# Shaping a minibinder against a SnoaL-like protein

The target was a SnoaL-like domain-containing protein from Flavobacteriaceae, and the sequence used may represent one domain of it. The binding site combined several loops, part of a helix and the end of the target chain.

Target sequence: MTTQEVADKLVSLCREGKYPEAYGLYANDAVSIEMPGVPNEVTEGLDNILKGFEQWASMIEESHGGTVGDPVVAGNHFVVPMTSDVTFKDGRRVNMEELSMYQVEGGKIKKASFHYDPTTMF

Starting minibinder, 68 residues: SREEAERMRREIERQLDEIEELARRLGKEERFKEKVEGLRRWLARAPDKELLPVAWLVELLRRAVENQ

Here is the predicted structure of the unmutated complex.
């Protein structure tokens, strides 16, 4: 798959809420990176990335919706703007806005990095 | 294990107490007290499998108190 094909497929799956299937686009040795200083900033390996997604999902009391924007592709990278409006199990409602950046190698996502203002979490 | 979960719950409770004291010392108690209470309520009802997510948010809250 080309970088554009990976980007289009990722966005399509996320818009349909098929998040486990979207991780099928990741290499087994992929790396996921949050903002600097966030706990568990770097996660190595798809198995650990999937555990991180499960932990994220377990924090959410209710989803009020979100958006998955069009991808912007440059070389072997693409960026997707995303929003998510959620109530966490501690009772806080947060509208999260981020740019999700992906590096593609050999038709698979090798690196994902997420760019957001961490002060919106509290 | 059950023993690991009990240790984790005690550690999370200790961290929440430390965060409350820190917020008070920094003059930020009113700003953060409901956020601390929300995490205490979640911790009280959380099954063992949710303890890691609780701990993660507690660490983020500590950083928010320190930096905001």
């Amino acid at each position: 798959m080309t970088t554009q094909e990976v980007a289009d497929k990722l966005v399509s799956l996320c818009r349909e809420g098929k998040y486990p299937e979207a991780y099928g686009l990741y290499a087994n040795d992929a790396v996921s990176i949050e903002m600097p200083g966030v706990p568990n900033e770097v996660t190595e390996g798809l198995d650990n990335i999937l555990k991180g997604f499960e932990q994220w999902a377990s924090m959410i009391e209710e989803s009020h919706g979100g958006t998955v924007g069009d991808p912007v592709v440059a070389g072997n990278h693409f960026v997707v703007p995303m929003t998510s409006d959620v109530t966490f199990k501690d009772g806080r409602r947060v509208n999260m806005e981020e740019l999700s950046m992906y590096q593609v190698e050999g038709g698979k996502i090798k690196k994902a990095s997420f760019h957001y203002d961490p002060t919106t979490m509290f | 294990s059950r023993e690991e979960a009990e240790r984790m719950r005690r550690e999370i409770e200790r961290q929440l107490d430390e965060i409350e004291e820190l917020a008070r010392r920094l003059g930020k108690e009113e700003r953060f007290k409901e956020k601390v209470e929300g995490l205490r309520r979640w911790l009280a009802r959380a099954p063992d499998k949710e303890l890691l997510p609780v701990a993660w948010l507690v660490e983020l809250l500590r950083r928010a108190v320190e930096n905001q």

Everything said here about binding, structures and outcomes alike, came from computational prediction rather than measurement.

The target offered nonpolar surface at Val38, Pro39, Met59, Met121 and its last residue, Phe122, beside a charged loop bearing Lys89 and Asp90. From the binder's second helix, Lys35 and Leu39 met target Phe122, Trp42 lay against Met59 and the charged loop, and Arg45 formed a salt bridge with target Glu61. On the third helix, binder Glu50 paired with target Lys89, while binder Pro53, Trp56, Leu57, Leu60 and Leu61 covered the nonpolar surface.

Each design was compared with the baseline, meaning the best design so far. Mutations always refer to the binder.

## The nonpolar face of the third helix

R25E+L60Y+A64H was predicted to weaken binding greatly. Binder Leu60 had rested against target Pro39, Met121 and Phe122, Ala64 had only grazed Phe122, and Arg25 had no lasting contact. The variant could not be placed reliably on the target. Two rings a helical turn apart may have crowded each other, but no single mutation could be blamed.

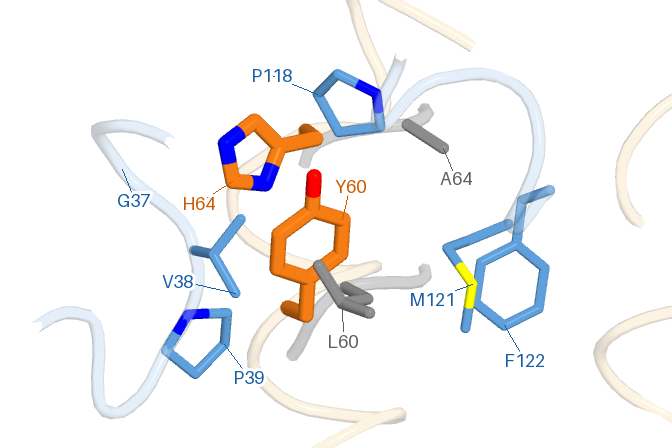
L60Y and A64H overlaid on the earlier pose near target Pro39, Met121 and Phe122, with old side chains gray, new ones orange and target residues blue. The close-ups each come from a single predicted structure, whose polar contacts are dashed; a bond that most other predictions lack is treated as absent in the text.

With G38K+L61I, computed binding fell steeply. Binder Gly38 had sat at the fringe of target Asp90, and Leu61 had touched target Phe122. A lysine might in principle pair with that aspartate, but no dependable complex emerged to show this, or to show how isoleucine's different branching fitted.

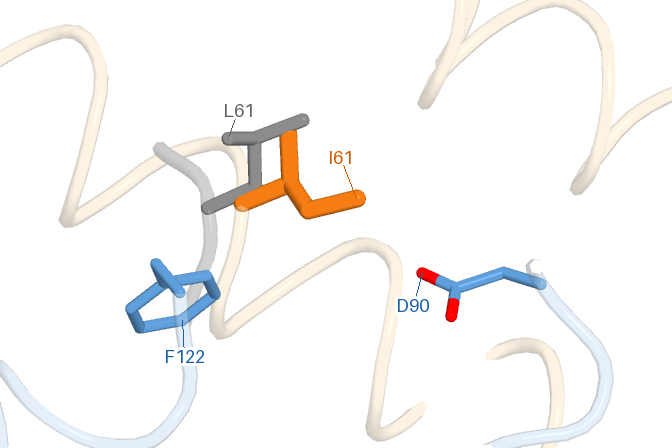
L61I, shown with target Asp90 and Phe122.

P53N+E59R was strongly disfavored by the calculation. Binder Pro53 had lain against target Gln55 and Met59, and binder Glu59 against target Pro39. The design replaced a compact nonpolar ring with an amide and reversed a charge. Its position on the target was too uncertain to tell which mattered.

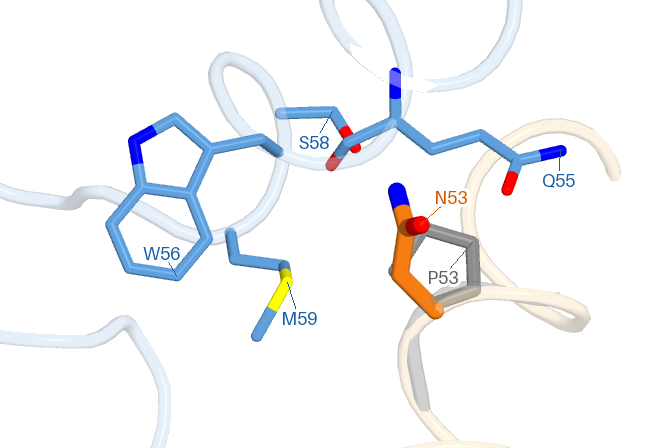
P53N overlaid on the earlier pose beside target Gln55, Ser58 and Met59.

K35E+G38Y+L57Q was far inferior by the score. In the baseline, binder Lys35 hydrogen-bonded to the backbone of target Phe122, and Leu57 spanned target Met59 and Phe122. No trustworthy arrangement was found. Plausibly, an acid suited the target's negatively charged chain end poorly, as did an amide between two nonpolar partners.

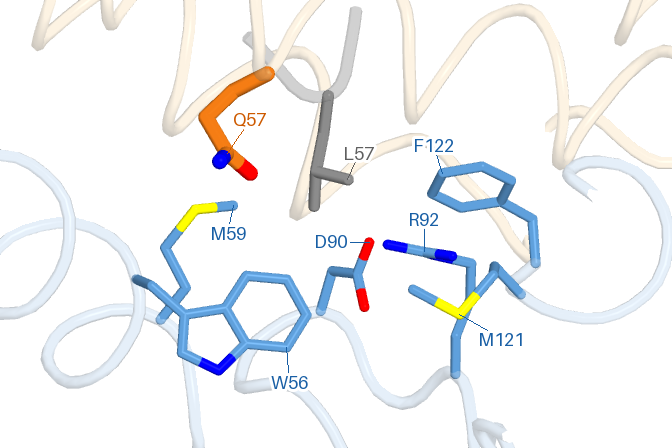
L57Q among target Met59, Met121 and Phe122.

## The Lys89 loop and the surface beside it

E50Y+L60F sent computed binding sharply down. Binder Glu50 had formed a salt bridge with target Lys89, which uncharged tyrosine could not reproduce, and phenylalanine put a rigid ring where Leu60 had met target Pro39, Met121 and Phe122. Without a reliable model of the complex, the cost of each remained unknown.

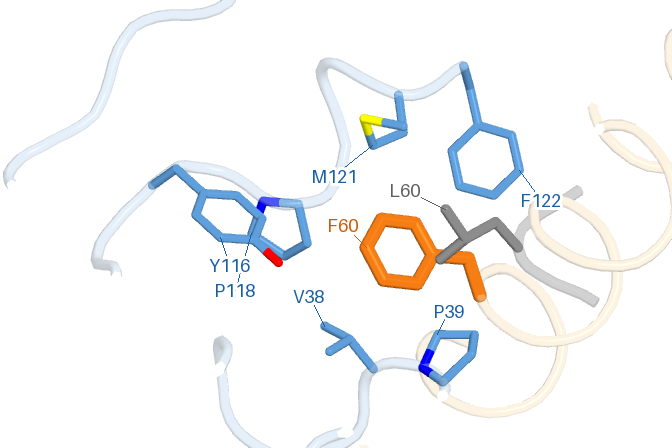
L60F near target Pro39, Pro118, Met121 and Phe122.

The calculation heavily disfavored R45Q+L57Y. Binder Arg45 had both paired with target Glu61 and hydrogen-bonded to the backbone of target Lys89. Glutamine lacked its charge and reach, and tyrosine may have been too bulky for Leu57's place between target Met59 and Phe122. The prediction settled on no clear binding geometry.

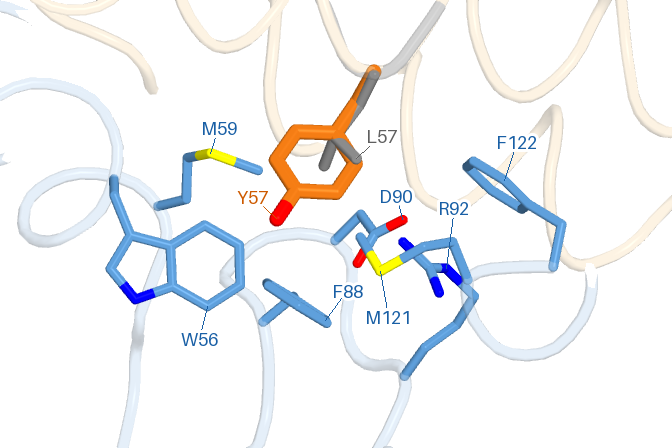
L57Y overlaid on the earlier pose among target Met59, Phe88, Met121 and Phe122.

For K35I+W42Y+W56V, the prediction was much weaker binding. Binder Trp42 had covered target Met59, Lys89 and Asp90, while binder Trp56 had covered target Val38, Pro39, Met59 and Met121 and bonded to the Pro39 backbone. The variant had no convincing placement, perhaps because it gave up both broad rings along with the hydrogen-bonding tip of Lys35.

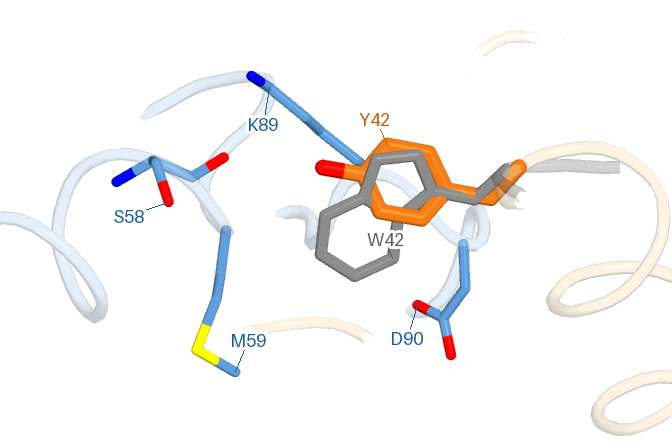
W42Y overlaid on the earlier pose next to target Met59, Lys89 and Asp90.

## Between Pro39 and the target's chain end

L60Y+A64V was predicted to strengthen binding and replaced the starting design as the baseline. Binder Tyr60 kept leucine's partners, added target Val38 and Pro118, and hydrogen-bonded to the Pro118 backbone. Val64 rested on target Phe122, which alanine had scarcely reached. These gains apparently outweighed the lost contacts of binder Trp56 with target Val38 and binder Gln68 with target Thr119. Since Tyr60 had also appeared in the first design, its companions were the likelier trouble there.

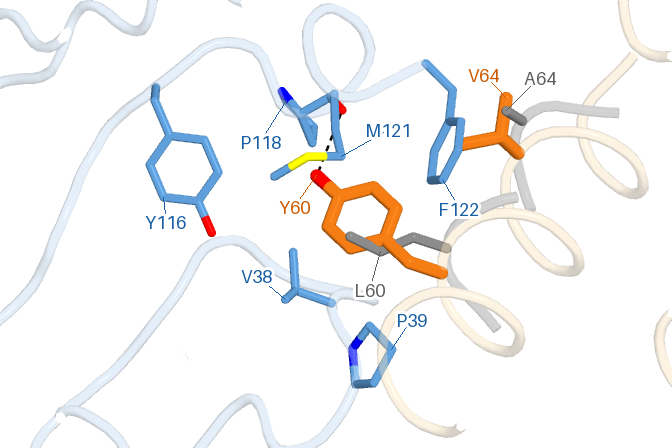
L60Y and A64V with target Val38, Pro39, Pro118 and Phe122.

Against this baseline, R31K+K35R+Y60F was far inferior by the score. Phenylalanine lacked the hydroxyl needed for the bond to target Pro118. Binder Lys35 had bonded to target Phe122, which Arg31 had only brushed. Each exchange was chemically conservative, yet together they left no credible complex.

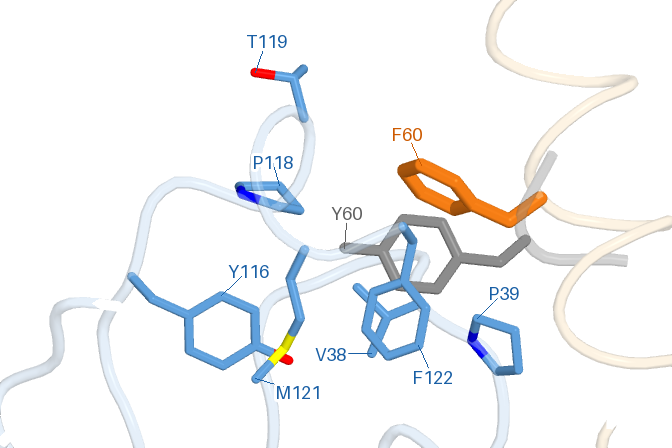
Y60F beside target Pro39, Pro118 and Met121.

R41N+L61M left computed binding about level and was not kept. Binder Met61 touched target Phe122 as leucine had, and Asn41 gave up only a marginal contact with target Asp90. Elsewhere, binder Lys35 reached target Arg92 and Gln68 regained target Thr119, with no net benefit. Methionine seemed an acceptable substitute here.

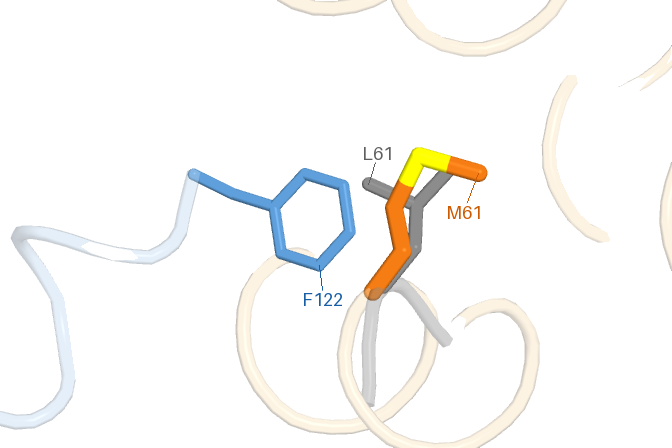
L61M next to target Phe122.

G38Y+P53Y lowered computed binding drastically. Two small binder residues, Gly38 near target Asp90 and Pro53 against target Gln55 and Met59, became large aromatics. Crowding was a reasonable explanation, although the variant's placement was too doubtful to confirm it.

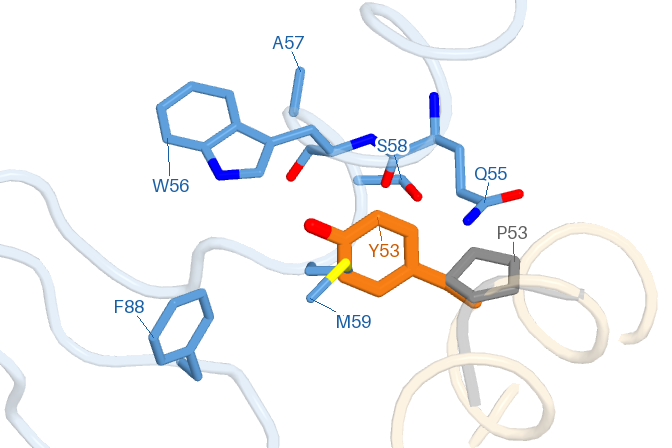
P53Y overlaid on the earlier pose by target Gln55, Ser58, Met59 and Phe88.

W56Y+Y60A was strongly disfavored. Binder Tyr56 still met target Pro39 and Met59 but lost Gln55 and the bond to the Pro39 backbone. Ala60 retained only target Pro39 and Phe122. Binder Leu39 and Leu57 also came away from Phe122, and Leu57 from Met121, suggesting that the smaller side chains loosened the surrounding interface. A new bond from binder Arg63 to the target Val38 backbone did not compensate.

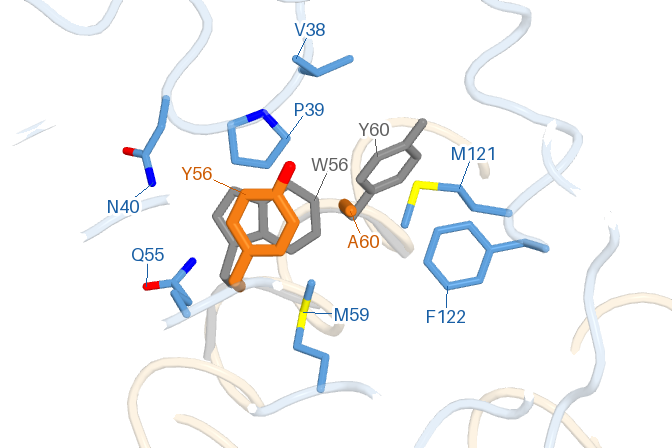
W56Y and Y60A with target Pro39, Gln55, Met59 and Phe122.

## From the Gln55 helix across to Phe122

R25E+L52D was favored by the calculation, and both mutations entered the baseline. The contacts did not explain why: binder position 25 still had no steady partner, and Asp52 skimmed target Gln55 just as leucine had. With Glu25 and Tyr60 now tolerated together, His64 became the main suspect in the first design.

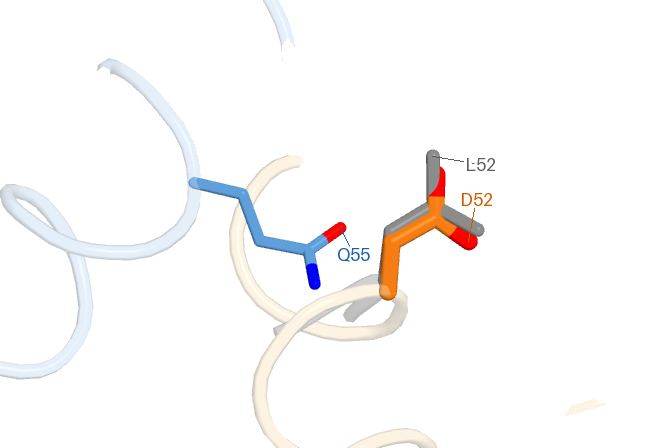
L52D beside target Gln55.

Y60V+L61W was predicted to weaken binding severely. Valine had neither the length nor the hydroxyl with which binder Tyr60 reached target Pro118, and tryptophan added considerable bulk where Leu61 had met target Phe122. Either could have spoiled the fit, and no well-defined complex was obtained.

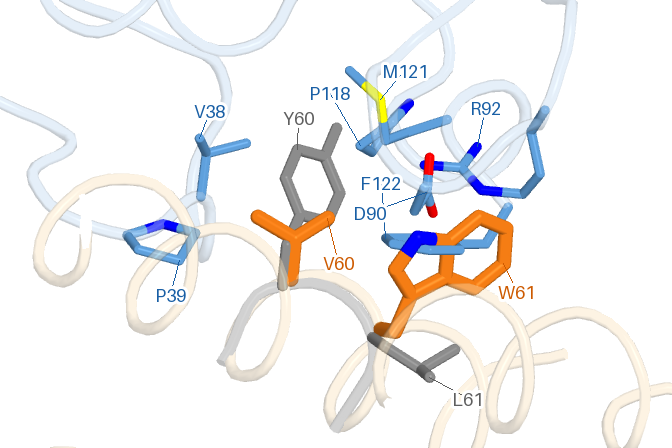
Y60V and L61W overlaid on the earlier pose near target Pro39, Arg92, Pro118 and Phe122.

With D52L+Y60M, computed binding dropped a long way. Binder Met60 touched the same target residues as tyrosine but made no hydrogen bond to Pro118, while Leu52 stayed peripheral. Binder Lys35 lost its bond to target Phe122, and Leu57 lost target Met121 and Phe122, although binder Trp56 gained Met121 and Val64 gained Thr119. Nonpolar coverage at position 60 seemed insufficient, though the reversal at 52 may have contributed.

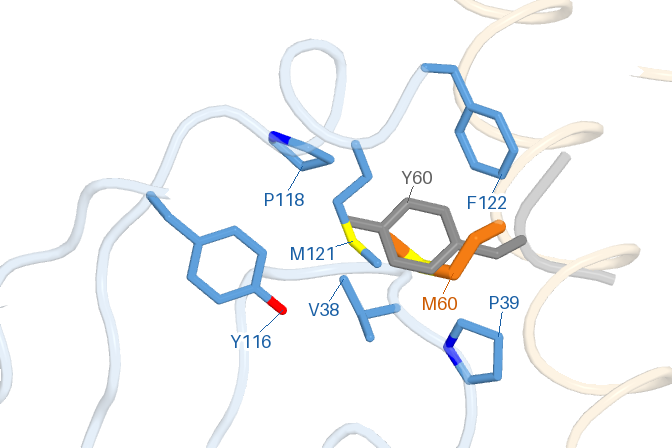
Y60M among target Val38, Pro39, Pro118, Met121 and Phe122.

E37R+P53S+L57M was superior by the score, and all three mutations were carried forward. Binder Ser53 stayed against target Met59 and exchanged the Gln55 contact for a hydrogen bond to target Ser58. Binder Met57 kept target Met121 and Phe122 and traded Met59 for Phe88, plausibly through its longer, flexible chain. Binder Gln68 returned to target Thr119, while Arg37 found no lasting partner. The gain could not be assigned to one mutation.

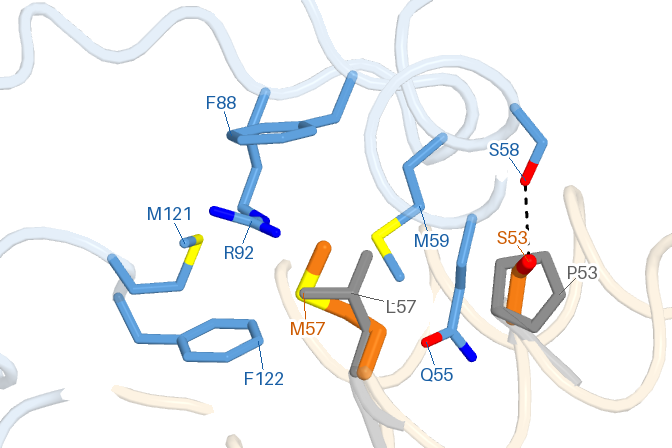
P53S and L57M with target Ser58, Met59, Phe88, Met121 and Phe122.

K35A+E50Q was predicted to weaken binding. Binder Ala35 still touched target Phe122 but lost the backbone hydrogen bond and the contact with target Arg92. Gln50, similar to glutamate in size but neutral, lost the salt bridge and hardly reached target Lys89. These polar links appeared to be worth more than the contact gained between binder Val64 and target Thr119.

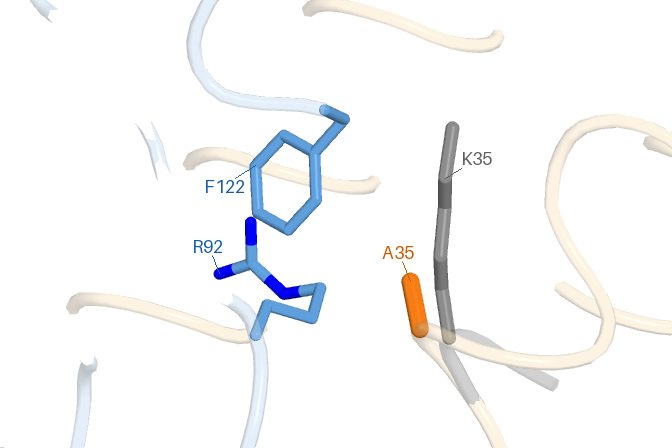
K35A near target Arg92 and Phe122.

The calculation strongly disfavored S53E+Y60L. Binder Glu53 preserved the bond to target Ser58 and lay against Gln55 and Met59, and binder Val64 picked up target Thr119. Leu60, however, lost target Val38 and Pro118, including the backbone hydrogen bond. That pointed to position 60 as the likelier cause, without excluding a cost from the new charge.

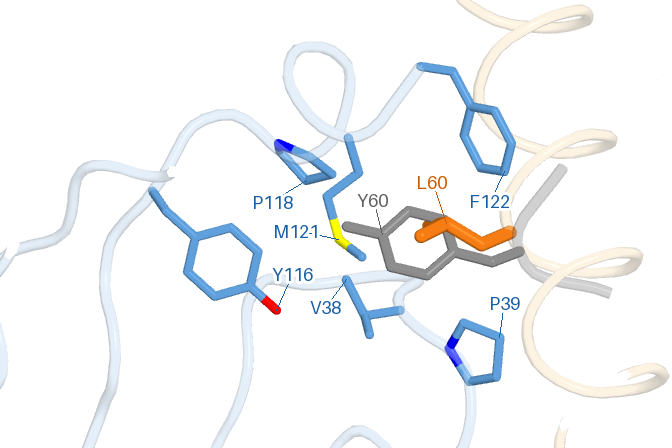
Y60L with target Val38, Pro39, Pro118 and Phe122.

## The interface as a whole

The best design overall carried R25E+E37R+L52D+P53S+L57M+L60Y+A64V. It was far superior to the start by the score, and its interface was predicted with confidence.

Final sequence: SREEAERMRREIERQLDEIEELARELGKEERFKEKVRGLRRWLARAPDKELDSVAWMVEYLRRVVENQ

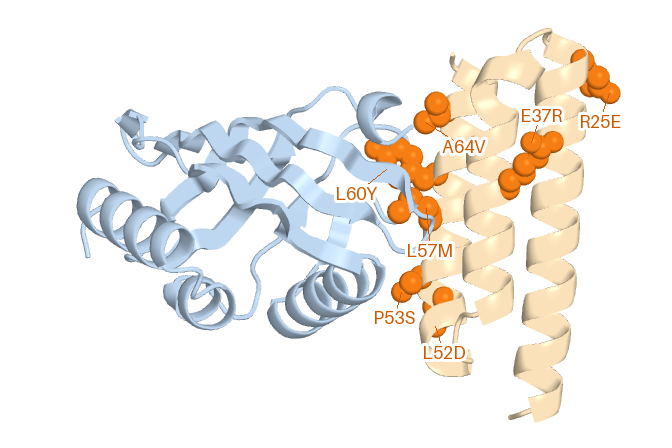
The final complex, with the target pale blue, the binder pale orange and side chains that differ from the start as orange spheres.

The predictions favored a binder that surrounded target Phe122 with nonpolar side chains, here Leu39, Met57, Leu61 and Val64, with methionine also tolerated at 61. At binder position 60 they favored tyrosine, whose ring covered the surface between target Pro39 and the chain end while its hydroxyl could bond to the Pro118 backbone. Binder Trp56 similarly joined broad packing to a backbone bond at target Pro39, and Trp42 covered target Met59 and the Lys89 loop.

Around this core, the favored design held polar links from binder Lys35 to the target Phe122 backbone, Glu50 to target Lys89, Ser53 to target Ser58, and Arg63 to the target Gly37 backbone.

The calculation disfavored designs that replaced binder Tyr60, shrank the tryptophans, removed the charges at 35 and 50, enlarged Gly38, or put aromatic rings at 53, 57, 61 or 64. Because every mutation arrived with others, these cautions were inferences from combinations. Overall, the predictions favored closely fitted nonpolar packing, held by side chains able to hydrogen-bond to the target's exposed backbone.